# Shaping a nanobody against bacterial holo-[acyl-carrier-protein] synthase

A tryptophan on a loop is the landmark of this site on bacterial holo-[acyl-carrier-protein] synthase, the enzyme that attaches phosphopantetheine to acyl carrier protein. Beside it, helices present phenylalanines, a methionine and several charged residues.

Target sequence: MICGLGIDLVEISRIEQMLARWPERFVQRVFTPEEIALCESRGNRAAAFAARFAAKEAFSKALGTGVDKNFSWKDFAVHNHENGRPQPALSSRLAKRLQGTAVHVSLSHSDHYATAVVILEKTAWKI

Starting nanobody: QVQLQESGGGLVQPGGSLRLSCAASGTDYVPLRMGWYRQAPGKERELVASITSSGSANYAESVEGRFTISRDNVKNTLYLQMNSLKPEDTAMYYCRDAVFGSWGQGTQVTVSS

This is the structural model for those sequences.
């Protein structure tokens, strides 16, 4: 059963400005080390960071009320599976809270915008 | 550096309205996510509402339907329209840049008869 859905859209140019102005402070405050390594390896690093920022925003929306005041940027991250697909990663705090809930993420971008969708799905059979 | 300055607080009767403003200055920076928080005496600071750079808003359950967050990216100003105010809304209200964690100085809202 789907129990949460969030989408966000981020202007890549705004992320470029943040990366240019505060390359250490912005990046280390918002992104996990694994996300940073992944994004820094990309040819369009700004789009990679923007998509992951959008994913964090989308995740926050999918949680709805009750989690927002305790949400930290690093509580939700997007890594890659071995096959290159985006893989959501939760902090241990959120993983315990969301036990029995599957998290799905999809990322996309154009030249100017990055977007992410997050779906929360409760497993009907908690075994 | 973003500098945040709140205004628009005051004393109002129950059922009244106030509009809070937060001017963000620091030249060319427009924050990605902004929020309004409040802290009542003896309580923890809590999120009231937040808004993304694209204008997507979220609200605490206690204020949904009564408060409206908005932003003007040209003026780099954040707003909170507060309607149907209750005594429980009495608090110091702060705006915040959610990415860098910067806070304003706060503006007092007092709802009493």

All structures and outcomes here are computed predictions, plausible but untested by experiment. Numbering is sequential along each chain and follows no antibody scheme. Each trial makes replacements in the baseline, meaning the best nanobody so far, and is compared with it.

## The hydrophobic patch under CDR1 and CDR3

Trial 1, L32F+A98L+V99I, is predicted to boost affinity for the target. In CDR1, F32 keeps the leucine's contacts with target R14, M18 and F53, and exchanges target F26 for I15. In CDR3, L98 retains a backbone hydrogen bond to target W73 and reaches target F71. I99 adds target V30 to the valine's partners, F26, F53 and W73.

Larger nonpolar side chains probably fill this patch better, though no single replacement can take the credit, and some peripheral hydrogen bonds also change. All three enter the baseline.

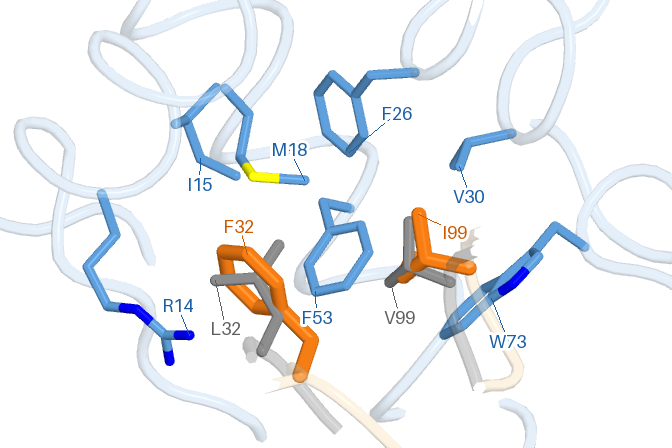
L32F and V99I, with old side chains in gray, new ones in orange, and target residues including M18, F53 and W73 in blue. The close-ups each come from a single predicted structure, whose polar contacts are dashed; the text goes by what most predictions agree on, which may be fewer bonds.

## CDR2 and the target loop around G66

In trial 2, N58K, predicted affinity improves over the baseline. The asparagine only grazes the target, whereas K58 hydrogen-bonds to target S60 and to the backbone of S60 and G64, while lying along T65, G66 and V67. Binder Y59 also gains a backbone hydrogen bond with target T65.

Lysine seems to have the reach to put its positive tip where a target helix ends, a place where backbone carbonyls typically have spare bonding capacity. K58 is carried forward.

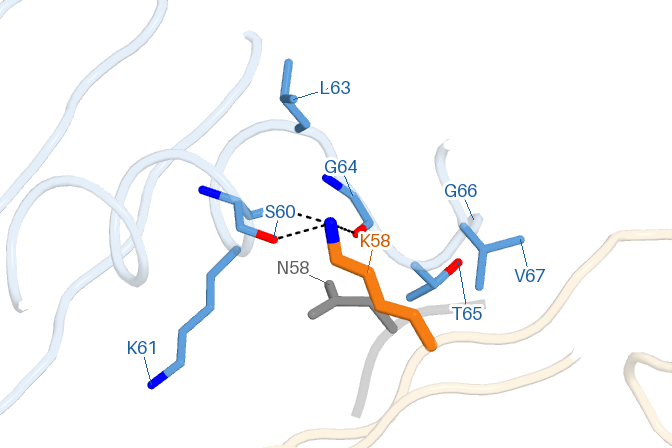
N58K beside target S60, G64, T65, G66 and V67.

## Side chains facing the target's helices and loop

Trial 3 examines F32Y+S50I, and the computed result is a large loss of binding relative to the baseline. Y32 touches the same target residues as the phenylalanine, and binder position 50 stays at the fringe of target V67, although K58 loses its contact with that valine.

These contacts hardly explain so large a drop. The tyrosine hydroxyl may be costly to bury, or I50 may disturb the CDR2 surface. Neither is kept.

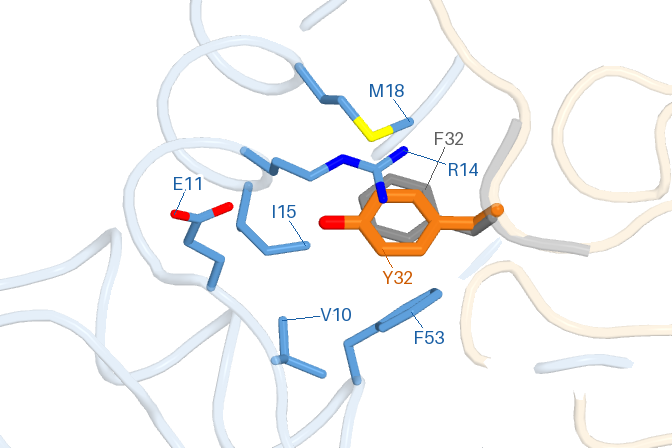
F32Y among target R14, I15, M18 and F53.

Trial 4, D28S+K58R+G101A, is a probable impairment of modelled binding. S28 gives up a salt bridge to target R21, and position 101 remains marginal to target R29. R58 still bonds to the backbone of target G64 but loses S60, G66 and V67.

Arginine preserves the charge, so its broad, flat tip may simply fit less well than lysine's, though the other replacements could contribute. The baseline stands.

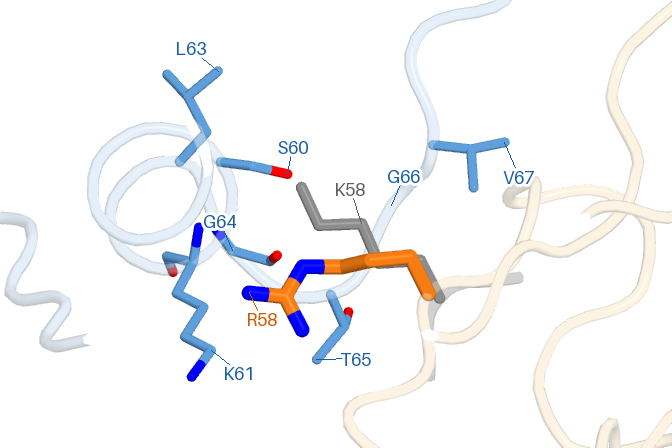
K58R next to target S60 and G64 through V67.

With F32E+I99V, in trial 5, predicted binding appears greatly diminished. E32 forms a salt bridge with target R14 but lets go of I15 and M18. Of the isoleucine's packing partners on the target, V99 holds only F26.

A new ion pair apparently cannot repay the lost nonpolar contact and the cost of drawing a carboxylate out of water. Both replacements are dropped.

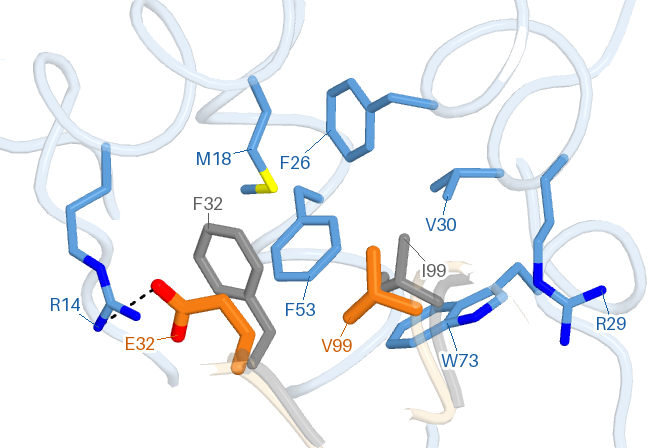
F32E and I99V with target R14, M18, F26, F53 and W73.

Trial 6, the double reversion K58N+I99V, is expected to compromise affinity. N58 rests against target V67 without the lysine's hydrogen bonds, and V99 no longer reaches target V30. New framework contacts with target K69 do not appear to compensate, so K58 and I99 stay.

The same valine accompanies a smaller loss here than in trial 5, which suggests that E32 does much of the damage there.

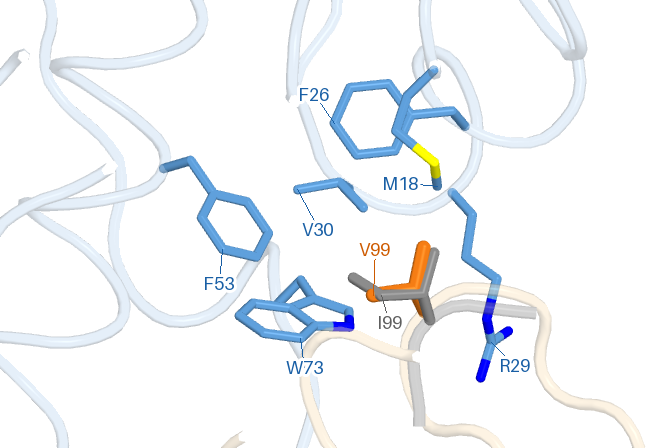
I99V facing target F26, V30, F53 and W73.

For P31Y+F32L, trial 7, predicted affinity falls far below the baseline. Where the proline only brushes target R14, Y31 lies against R14, Q17 and M18 and makes hydrogen bonds. However, L32 has no stable target contact, and binder Y29 loses target M18 and W22.

Leucine does engage the patch in the starting design, so replacing the rigid proline may be rearranging CDR1. The pair is discarded.

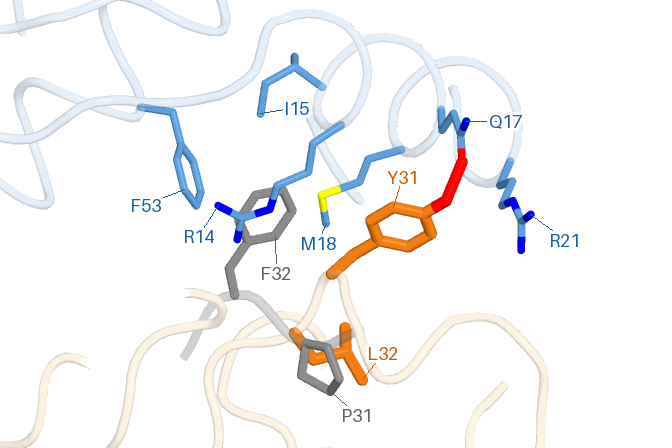
P31Y and F32L near target R14, Q17, M18 and F53.

Trial 8 tests F32Y+R33F+F100Q, and the prediction is a severe loss of binding. In the baseline, R33 forms a salt bridge with target E57, bonds to S60 and leans on F71 and W73, while binder F100 covers target M18, W22 and R25.

The variant cannot be placed reliably on the target, so its contacts are unknown. Removing a charge pair and an aromatic contact while also altering position 32 plausibly costs too much at once. None is retained.

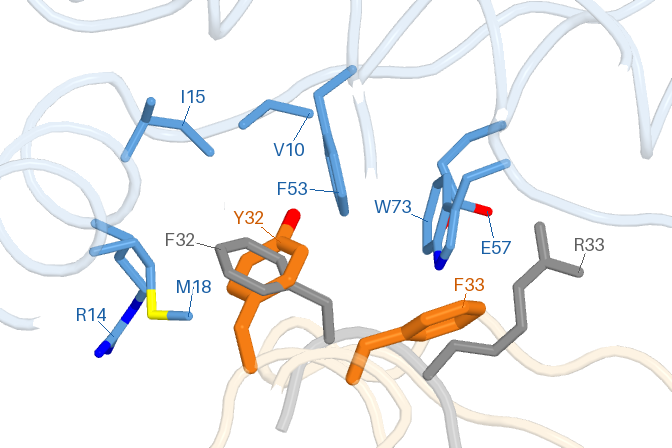
F32Y and R33F with target R14, F53, E57 and W73.

## Around target R14 and F53

Trial 9, S53N, is probably a wash for predicted binding. Serine and asparagine at this CDR2 position both hydrogen-bond to target R14, so either small polar group seems adequate. The baseline keeps S53.

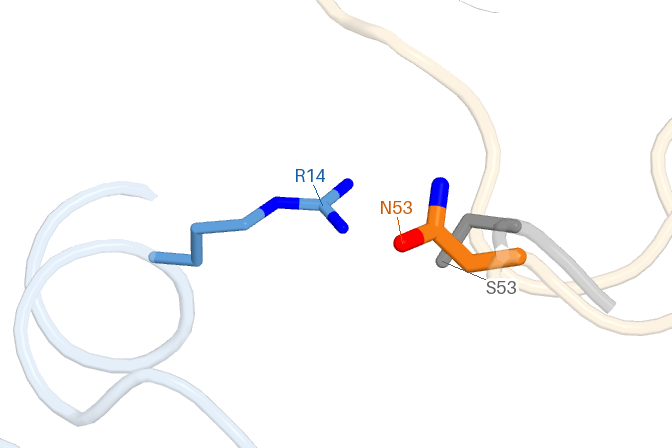
S53N beside target R14.

With F32P+I99T, in trial 10, modelled binding appears sharply diminished. No dependable arrangement of the complex emerges, so the explanation rests on what is removed: F32 and I99 both touch target F53 and its nonpolar neighbours.

Proline lacks the aromatic ring's reach and constrains the backbone, while threonine brings a hydroxyl to a greasy surface. Either could be responsible, and neither is adopted.

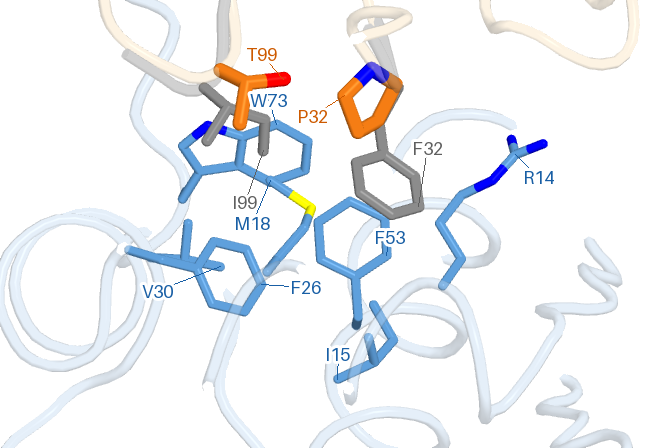
F32P and I99T with target I15, M18, F26, V30 and F53.

## The CDR2 edge and the rim at target R21

In trial 11, the Y59I replacement is predicted to leave affinity about unchanged. Y59 pairs through its backbone with target T65 and V67, and I59 preserves the bond to T65. A main-chain interaction would explain why this side-chain swap is tolerated. Y59 remains.

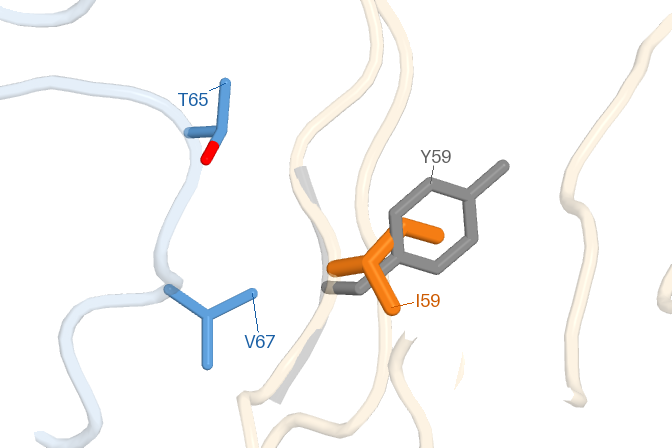
Y59I alongside target T65 and V67.

For K58W+Y59L, trial 12, computed affinity drops below the baseline. W58 touches target V67 but makes none of the lysine's bonds to S60 and G64, and L59 loses the backbone pairing.

Since position 59 accepts isoleucine, the bulky tryptophan is the likelier cause, though this trial does not separate the two. Both are set aside.

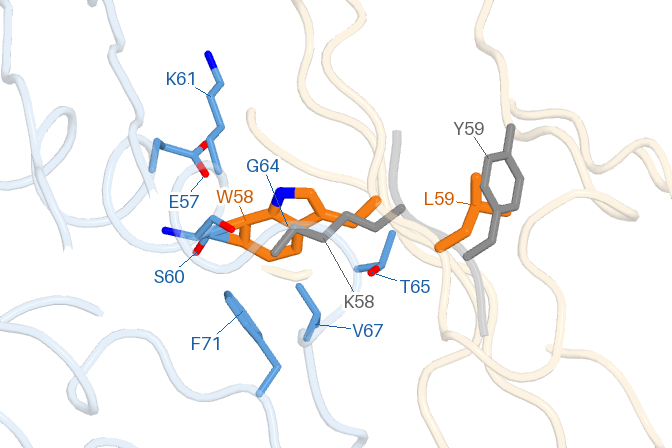
K58W and Y59L by target S60, G64, T65 and V67.

Trial 13 looks at D28G, and predicted binding is on a par with the baseline. The salt bridge to target R21 disappears, while the backbone of binder T27 picks up a hydrogen bond to that arginine.

The new bond may compensate, or an ion pair at the rim may be worth little in water. Either reading makes the lost bridge a weaker suspect in trial 4. The baseline is unchanged.

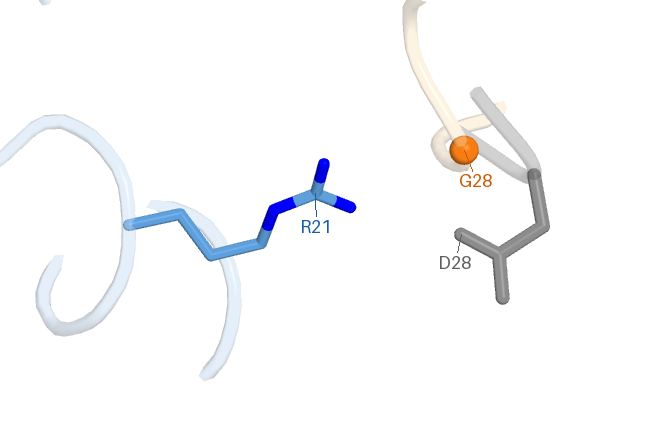
D28G opposite target R21.

Trial 14, K58D, is a probable setback for computed affinity. D58 still hydrogen-bonds to target S60, but the bonds to the target backbone and the packing along the loop are gone, as is binder Y59's bond to target T65.

This single replacement isolates position 58. Aspartate is presumably too short, and its negative charge suits carbonyl oxygens poorly. K58 stays.

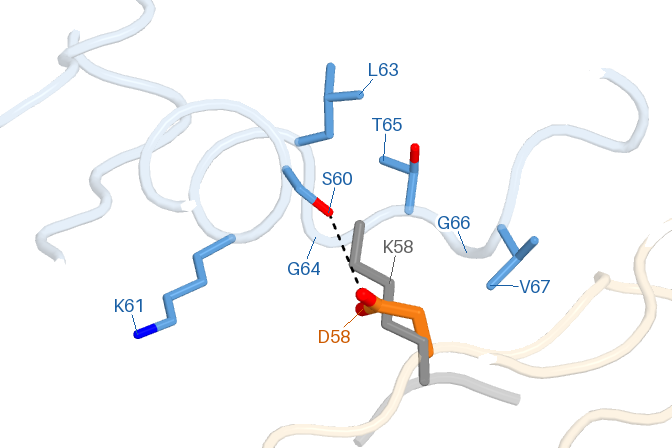
K58D near target S60, K61 and G64 through V67.

## CDR1 along target M18, R21 and W22

With D28G+Y29F, in trial 15, predicted binding appears enhanced. F29 sits against target M18 and W22 just as the tyrosine does, and G28 forgoes the salt bridge. Binder V30 now settles onto target R14, Q17 and M18, while hydrogen bonds from binder V30 and S53 to R14 are lost.

D28G alone is neutral, so the gain points to Y29F, by itself or together with glycine. A more flexible backbone and a less polar ring may let CDR1 lie closer to the helix. Both join the baseline.

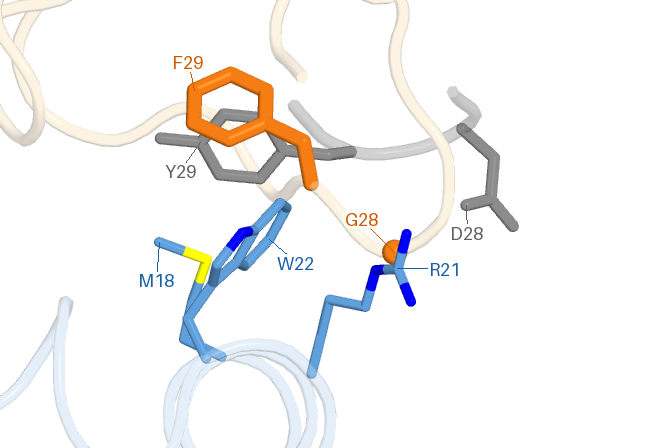
D28G and Y29F against target M18, R21 and W22.

In trial 16, the T27I replacement is expected to preserve affinity. Both residues bond to target R21 through their backbone, which probably leaves the side chain little to do. T27 is kept.

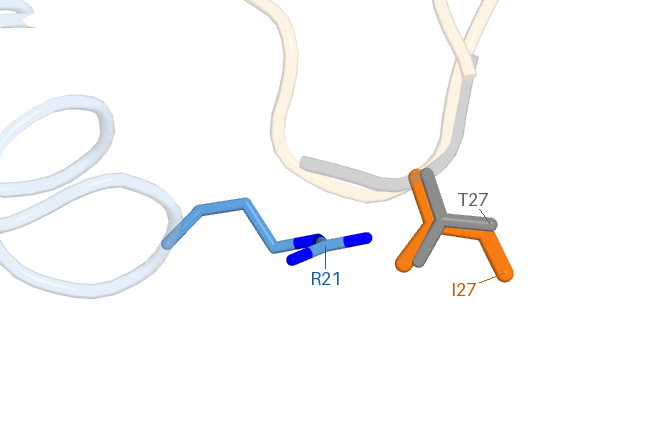
T27I beside target R21.

## The whole interface

The best design comes from trial 15 and carries D28G+Y29F+L32F+N58K+A98L+V99I. Its predicted binding is far better than that of the starting nanobody.

Final sequence: QVQLQESGGGLVQPGGSLRLSCAASGTGFVPFRMGWYRQAPGKERELVASITSSGSAKYAESVEGRFTISRDNVKNTLYLQMNSLKPEDTAMYYCRDLIFGSWGQGTQVTVSS

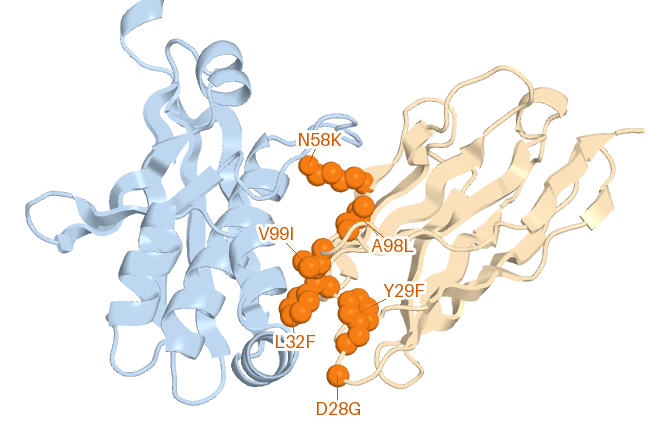
The final complex, with the target in pale blue, the binder in pale orange and side chains that differ from the start as orange spheres.

The predictions favor nonpolar coverage of target M18, W22, F26, F53 and W73. The binder supplies it with phenylalanines at 29, 32 and 100 and isoleucine at 99, although these positions are only varied alongside others. Next to that patch, the predictions favor lysine at binder position 58, reaching target S60 and the adjoining loop. Binder R33 pairs with target E57 and looks worth preserving.

The binder's edges appear more forgiving, since T27I, D28G, S53N and Y59I each make little predicted difference. The changes to avoid are those found in designs with weaker modelled binding: polar residues or proline at 32, smaller side chains at 99, tyrosine at 31 combined with leucine at 32, and asparagine, aspartate, arginine or tryptophan in place of K58.